A minibinder against a DUF222 domain-containing protein from Actinophytocola

Target sequence: MSHELSSAELRAITLSDDPTRRYRVDATLEIVVHDLDALRAAARRAFDHGRFRSEQERRAAWAAIENHPDRLLSQAMDFARLTEDIPGIIGQAAQWTVRRSDAA

Starting binder, 65 residues: DPADREYLNVTLVRMDDGTYILILYFRDPDQPEDEWTSRAVRVPSPDAAREVMRANGAPTEGFDL

Folding the sequences together gives this model.
């Protein structure tokens, strides 16, 4: 029988340094942007949770990404969703870089 | 050097389980100019998030997490 972990138990696991429970996954994703407007809307929703020093800085940051699909992708990708539906694991950390595909 | 890192933004998301995900959007000085890195770290609290921000050279001044 499995038990749902309490918030305190999750925090204790998150702080654990036990290397026998830690795994690293290396992956490469190839993504096709088939609807730029939908991507921009998703990136905007994620962007709206961001913290900025001023409204002027918020506007400048959005202007820097709103017309760049690679930057919109970086903003819209959601680390929490990668692991939330897999029982028995906790997503501890992730890092990714979005690049334009090179045309040969 | 984390102190030379350029940040686009910082996001802190509270998860349903009471933990947090800190997301850092940045470019290191040795990265290609058009290449940005996202780094996400699960932390137990906003105070822990601030510690991770300091370790990564992210500006904590003026951000109210």
């Amino acid at each position: 029988m499995s038990h749902e972990l309490s918030s305190a138990e999750l925090r204790a696991i998150t702080l654990s340094d036990d290397p026998t429970r830690r795994y690293r996954v290396d992956a490469t994703l190839e993504i096709v942007v088939h609807d730029l407007d939908a991507l921009r809307a998703a990136a905007r929703r994620a962007f709206d949770h961001g913290r900025f020093r001023s409204e002027q800085e918020r506007r400048a940051a959005w202007a820097a990404i709103e017309n760049h699909p690679d930057r919109l992708l970086s903003q819209a990708m959601d680390f929490a969703r990668l692991t939330e539906d897999i029982p028995g694991i906790i997503g501890q950390a992730a890092q990714w870089t979005v690049r334009r595909s090179d045309a040969a | 050097d984390p102190a030379d890192r350029e940040y686009l933004n910082v996001t802190l998301v509270r998860m349903d389980d009471g933990t947090y995900i800190l997301i850092l959007y940045f470019r290191d000085p040795d990265q290609p100019e058009d290449e940005w890195t996202s780094r996400a770290v699960r932390v137990p609290s906003p105070d822990a998030a601030r510690e991770v921000m300091r370790a990564n050279g992210a500006p904590t001044e003026g951000f109210d997490l």

The site on this DUF222 protein comprised an exposed strand and the neighbouring helices and loops. The binder's third strand paired with the target backbone at Gln92, Ala94 and Trp96. Its second strand faced target Ser74 and Phe79, while its first ran past target His49 to Phe52 and the helical residues Ala61 and Ile65. All structures and binding effects were computed from models rather than measured. Each mutant of the binder was compared with the working design, the best so far, which was initially the starting sequence.

Asp34Glu/Arg42Glu came out behind in the prediction. Binder Asp34, in a loop, had only grazed target Asp70. Arg42, on the third strand, had formed a salt bridge with target Glu84, rested against Ile90 and Gln92, and hydrogen-bonded to the backbone at Gly91 and Gln92. The mutant could not be placed reliably on the target. Repulsion between the new Glu42 and target Glu84 was a plausible cause, although the two mutations were not separated.

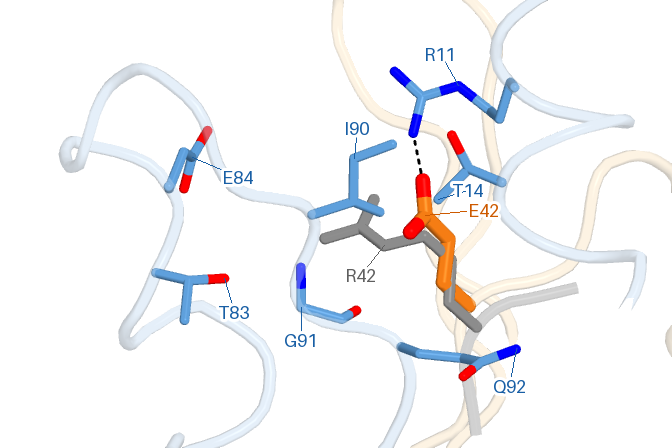
Arg42Glu beside target Glu84, Ile90, Gly91 and Gln92, with the old side chain gray, the new one orange and target residues blue. Dashes in these pictures mark polar contacts in a single prediction; the description keeps to bonds found in a majority of the models.

Asn9Ala/Arg42Glu was expected to hurt binding badly. Besides repeating the charge reversal, it removed a first-strand amide that had lain against target Phe52 and hydrogen-bonded to Gln75. Again the model gave no dependable binding position. Both mutants carrying Glu42 had fallen behind, which cast suspicion on that residue without isolating its effect.

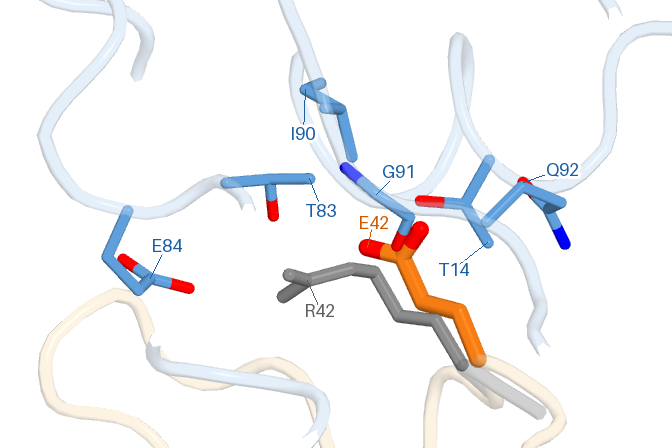
Arg42Glu, with the mutant overlaid on the earlier design's pose, near target Glu84, Ile90, Gly91 and Gln92.

Thr11Val/Tyr25Gly left the modelled interaction about as strong as before. On the binder's first strand, Val11 touched target Gly50 and Phe52 where threonine had touched His49 and Gly50. On the second, Gly25 gave up the tyrosine's contact with target Ser74. The binder shifted, gaining a backbone hydrogen bond from Trp36 to target Val98 and losing, among other contacts, the bond from Asn9 to target Gln75. Gains and losses may have cancelled.

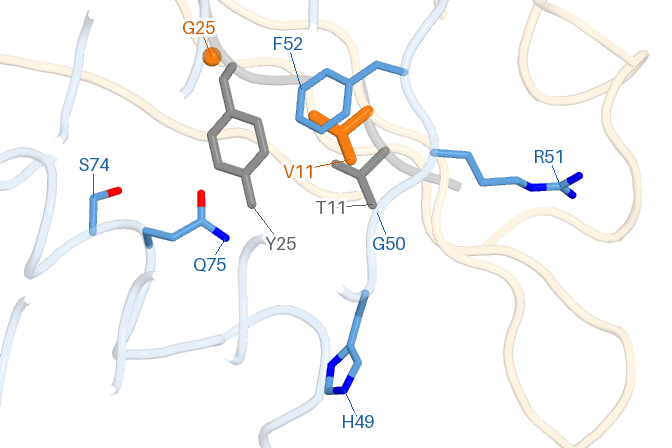
Thr11Val/Tyr25Gly with target His49 to Phe52, Ser74 and Gln75.

Val10Ala/Thr11Ser came out level in the prediction. Binder position 10 held target Arg51 through a main-chain hydrogen bond, which alanine preserved. The smaller Ser11 only brushed target His49 and Gly50, suggesting that the closer fit of threonine had contributed little.

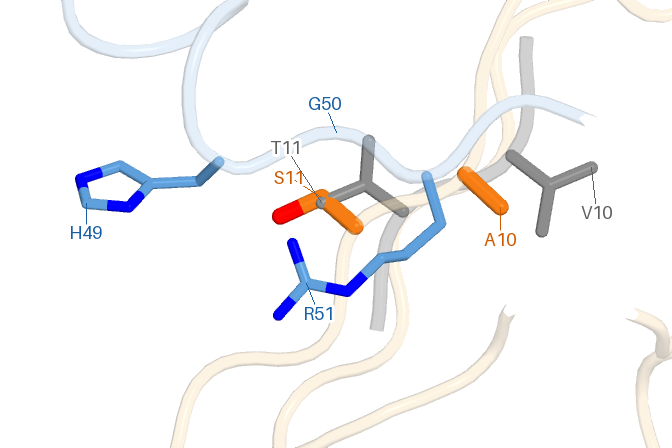
Val10Ala/Thr11Ser alongside target His49, Gly50 and Arg51.

Ile21Tyr/Tyr25Leu was expected neither to help nor to hurt. On the binder's second strand, Ile21 had rested on target Phe79, whereas tyrosine lay against Ala80 and hydrogen-bonded to the backbone of Ala80 and Gly91. Leu25 made only glancing contact with target Ile65, Ser74 and Gln75. The new polar bonds thus brought no net benefit in this combination.

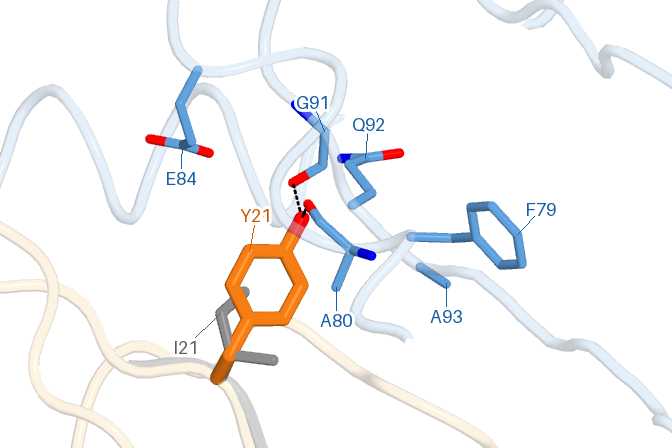
Ile21Tyr among target Phe79, Ala80, Glu84 and Gly91.

With Val41Asn, predicted binding stayed much the same. Both side chains at this third-strand position merely skirted target Gln92 and Ala93. Side chains alternate between the faces of a strand, so a residue can have little role at the interface even when both its neighbours are engaged.

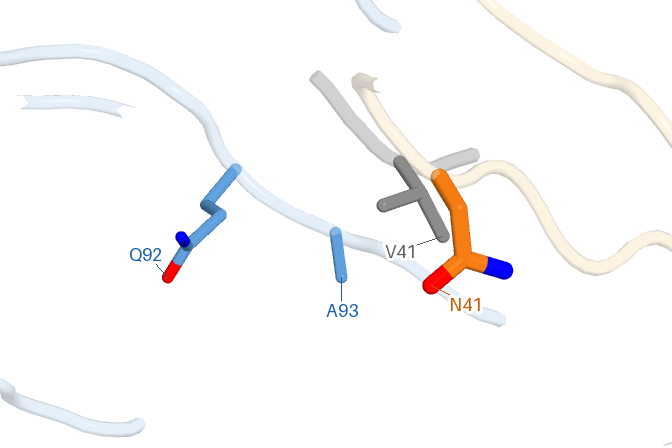
Val41Asn next to target Gln92 and Ala93.

Gly18Trp made no appreciable difference to the prediction. Glycine, at the start of the binder's second strand, had no lasting contact, while the indole spread across target Ser7, Leu10, Arg11, Thr14 and Ile90. Binder Met15 lost its contact with target Ala80. The contacts did not explain why so much added packing gave no advantage.

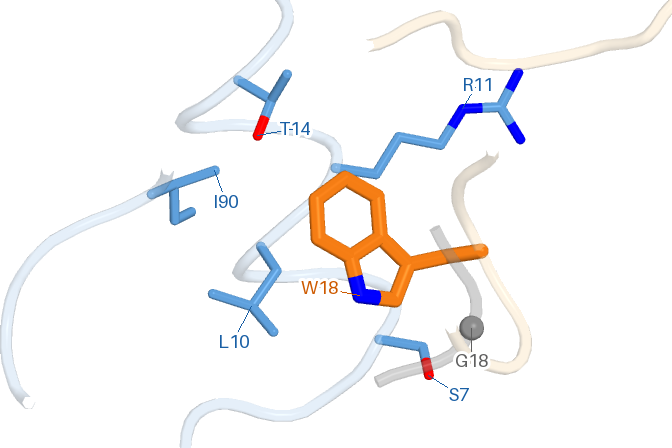
Gly18Trp with target Ser7, Leu10, Arg11, Thr14 and Ile90.

Val10Tyr roughly tied with the working design in the prediction. The backbone hydrogen bond to target Arg51 persisted, and the ring found no contact of its own. As with alanine earlier, binder position 10 appeared to act through its main chain. The starting sequence remained the working design.

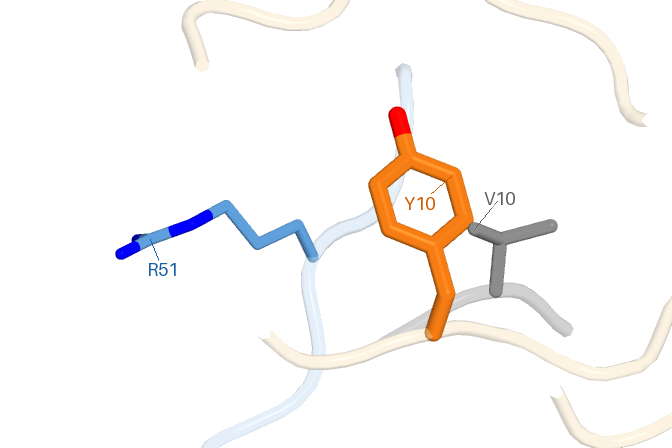
Val10Tyr near target Arg51.

Tyr25Arg came out ahead in the prediction and became the working design. Tyrosine had lain against target Ser74, whereas arginine settled against the adjacent helical residue, Gln75. Elsewhere, binder Leu65 gained contact with target Arg51, while binder Leu8 left target Ala61 and Asn9 lost its hydrogen bond to target Gln75. A long, flexible, polar side chain may suit this polar patch, although the benefit could also have come from the surrounding adjustments.

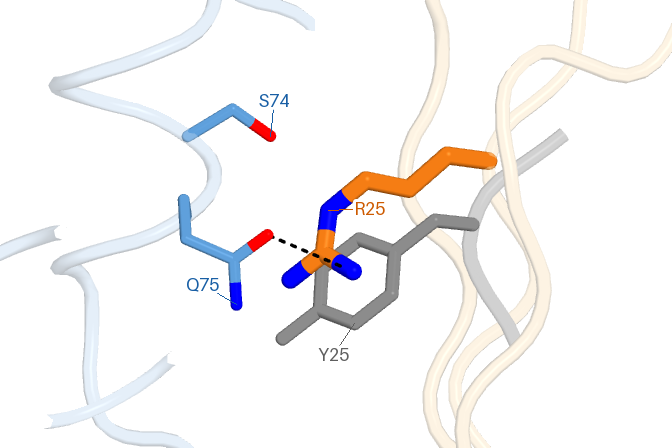
Tyr25Arg facing target Ser74 and Gln75.

Glu35Arg/Leu65Tyr left predicted binding essentially unchanged. Binder Glu35, in a loop, had formed a salt bridge with target Arg99. Arginine lay against Thr97 and Arg99 of the target, bringing like charges together. At the binder's C terminus, tyrosine rested on target Arg51 as leucine had. The salt bridge may have been worth little, or its loss may have been offset by the return of the binder's Leu8 and Asn9 contacts.

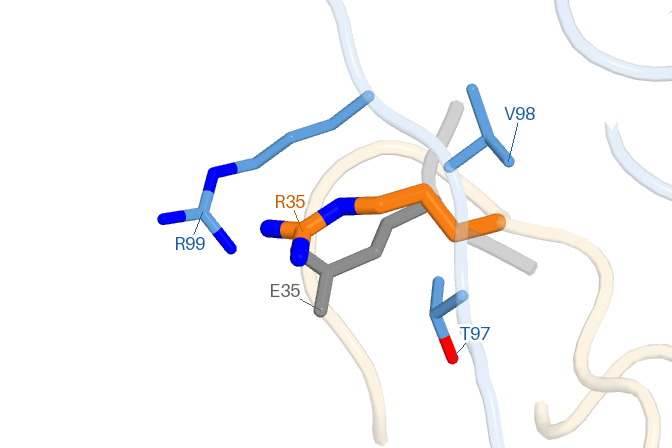
Glu35Arg beside target Thr97, Val98 and Arg99.

Val10Ala/Arg25Gly was neutral in the prediction and was not kept. Binder position 10 stayed at the fringe of target Arg51, and Gly25 lost the contact with target Gln75. Binder Ile21 and Glu35 gained packing against target Ala80 and Arg99, respectively. These changes did not clearly explain why the newly adopted arginine could be removed without cost.

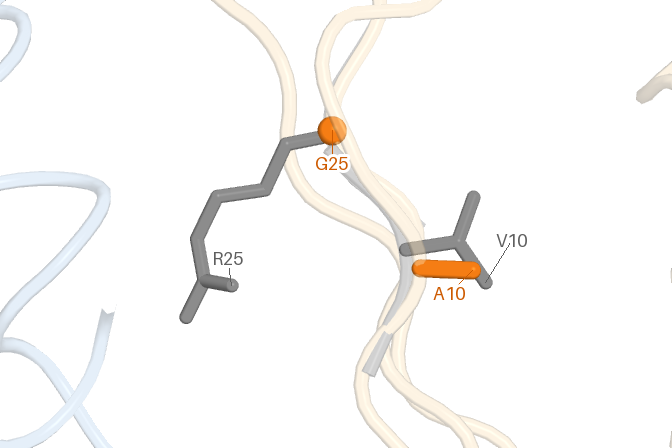
Val10Ala/Arg25Gly, with the old binder overlaid on the new pose and no target residue near enough to draw.

Thr11Tyr/Glu61Phe made the modelled interaction stronger, and both mutations were carried forward. Binder Thr11 had by now only skimmed target Gly50 and Arg51. Tyrosine lay against Gly50 and Phe52 and hydrogen-bonded to Gln75, a setting suited to a ring with a polar tip. In the binder's C-terminal loop, Glu61 had made no stable contact, while phenylalanine rested against target Arg53, whose long side chain and flat charged group offer surface to an aromatic ring. Binder Leu12 also gained a backbone hydrogen bond with target Arg51, and binder Arg14 met that same residue despite their like charges. Binder Ser38 lost its hydrogen bond to target Ser74, and Arg39 its packing with target Gln95. Neither mutation could be credited alone.

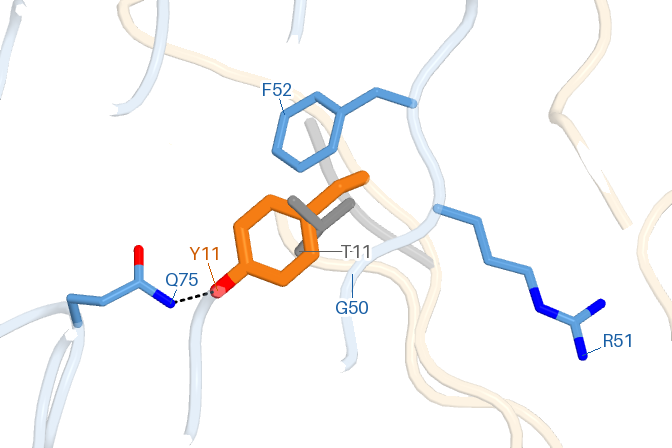
Thr11Tyr among target Gly50, Arg51, Phe52 and Gln75.

Asp28Glu had no evident effect on predicted binding. The mutation lengthened a binder loop side chain while keeping its charge, and neither version made sustained contact with the target.

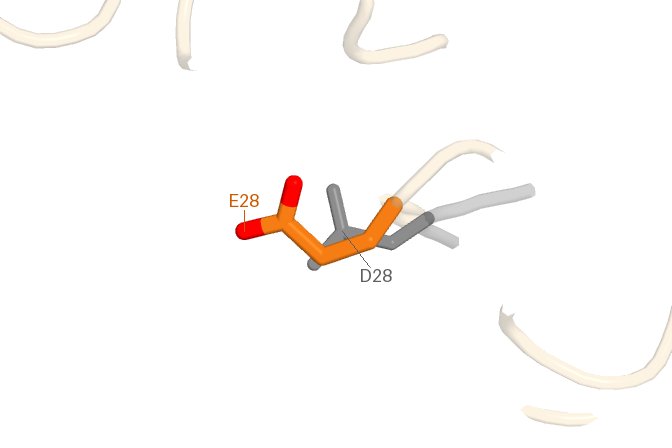
Asp28Glu, with no target residue close enough to be shown.

Arg42Tyr fell far behind in the prediction. In the working design, binder Arg42 lay along target Ile90 and Gln92 and hydrogen-bonded to the backbone at Gly91 and Gln92. With tyrosine, the binder's placement became uncertain. This single mutation showed that the position was sensitive even without a charge reversal. Since the salt bridge to target Glu84 was not evident at this stage, arginine's reach, shape and hydrogen bonding probably mattered as well, a reading that also fitted the glutamate mutants.

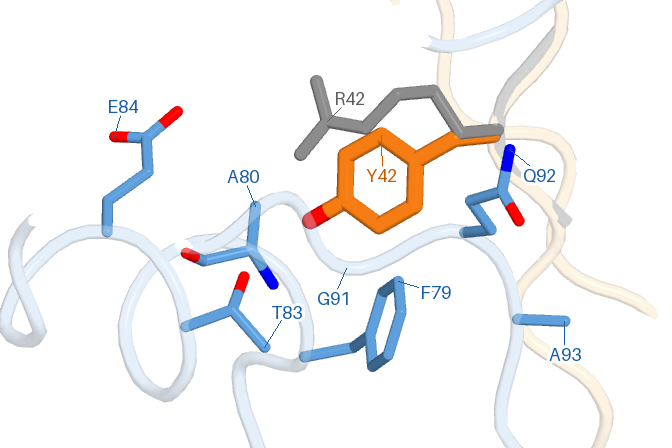
Arg42Tyr, with the mutant overlaid on the earlier design's pose, near target Phe79, Thr83, Glu84, Gly91 and Gln92.

Ile21Leu/Trp36Glu weakened the modelled interaction. Binder Ile21 had touched both Phe79 and Ala80 of the target, but leucine kept only Ala80. In the loop before the third strand, Glu36 still met target Arg71, as tryptophan had. Binder Leu8 and Arg14 lost their contacts with target Arg71 and Arg51, respectively. Placing an opposite charge beside Arg71 apparently did not make up for lost packing, though either mutation could have been responsible.

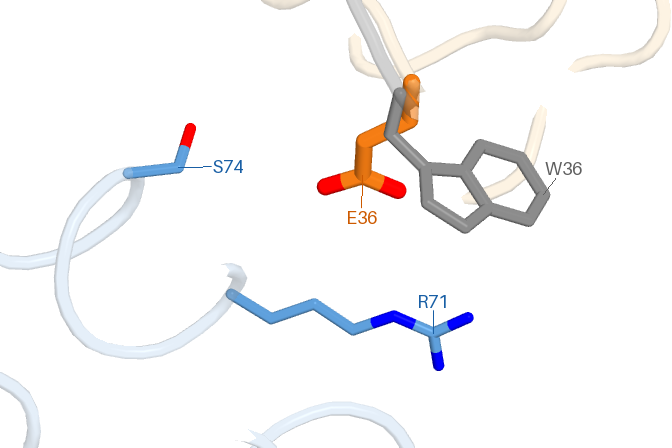
Trp36Glu beside target Arg71 and Ser74.

With Arg25Leu, the modelled interaction became much weaker. Binder Arg25 had been lying against target Ser74 and Gln75 and hydrogen-bonding to the Ser74 backbone. Leucine, shorter and nonpolar, scarcely reached Ser74. Yet leucine had been tolerated in place of tyrosine, and glycine in place of either tyrosine or arginine, in earlier double mutants. Arginine's value therefore seemed to depend on context, perhaps growing once it had acquired the hydrogen bond.

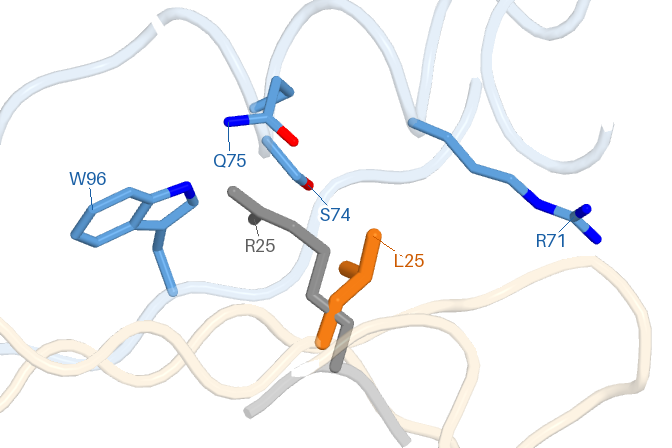
Arg25Leu with target Arg71, Ser74, Gln75 and Trp96.

Asp16His left the prediction where it was. Neither aspartate nor histidine engaged the target steadily from this binder loop, consistent with a position outside the interface.

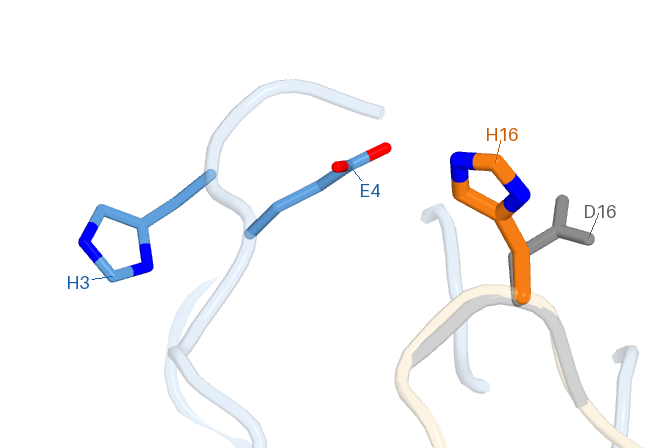
Asp16His in the vicinity of target His3 and Glu4.

Leu65Phe was expected to bind about as well as the working design. Phenylalanine at the binder's C terminus leaned on target Arg51, as leucine and tyrosine had, so an aromatic ring appeared to add nothing there.

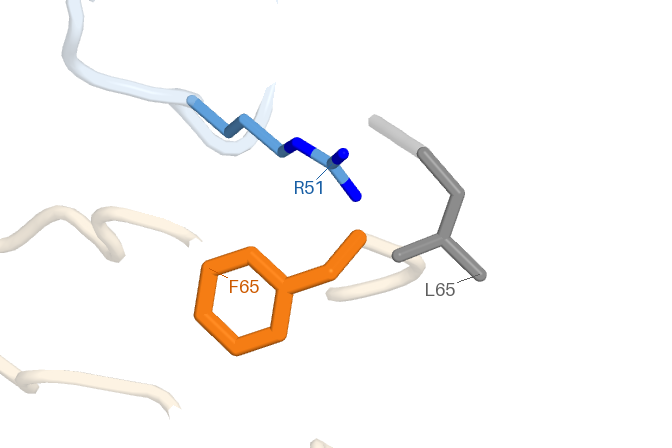
Leu65Phe next to target Arg51.

Asn9Phe was expected to help and was adopted. Binder Asn9 had been only loosely in touch with target Phe52, Ala61 and Ile65, whereas phenylalanine fitted against them. The gain probably came from covering this hydrophobic patch with a larger, nonpolar side chain. Binder Leu8 also moved from target Arg71 to Ala64, binder Phe63 reached target Phe52, and binder Arg14 withdrew from the like-charged target Arg51.

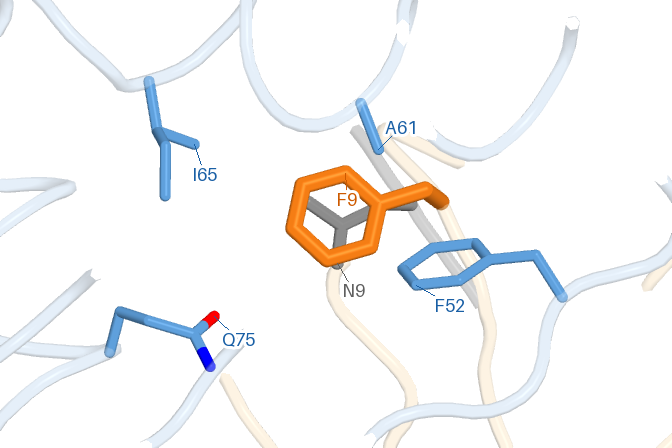
Asn9Phe among target Phe52, Ala61, Ile65 and Gln75.

The best design overall was Asn9Phe/Thr11Tyr/Tyr25Arg/Glu61Phe. It came out far ahead of the start in the prediction, and its interface was modelled with confidence.

Final sequence: DPADREYLFVYLVRMDDGTYILILRFRDPDQPEDEWTSRAVRVPSPDAAREVMRANGAPTFGFDL

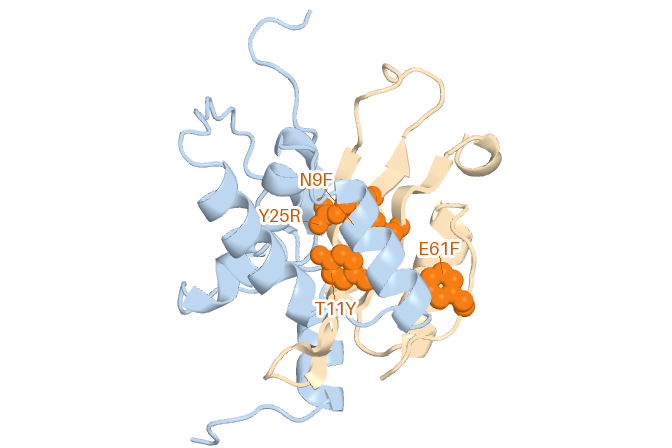
The whole final complex, with the target pale blue, the binder pale orange and the side chains that differ from the start shown as orange spheres.

The predictions favored a binder whose third strand paired with target Trp96, Ala94 and Gln92 through the backbone of positions 38, 40 and 42. They favored arginine at 42, reaching target Glu84 and the Gly91 backbone, and arginine at 25, hydrogen-bonding in the region of target Ser74 and Gln75. They also favored aromatic residues around target Phe52: binder Phe9 on the hydrophobic patch and, as a pair, Tyr11 reaching target Gln75 and Phe61 against target Arg53.

Binder positions 10, 16, 28, 41 and 65 tolerated the substitutions tried, and extra bulk at 18 brought no predicted gain. The changes to avoid, according to the predictions, were replacing Arg42 with an acidic or aromatic residue, exchanging a hydrogen-bonded Arg25 for leucine, and combining leucine at 21 with glutamate at 36.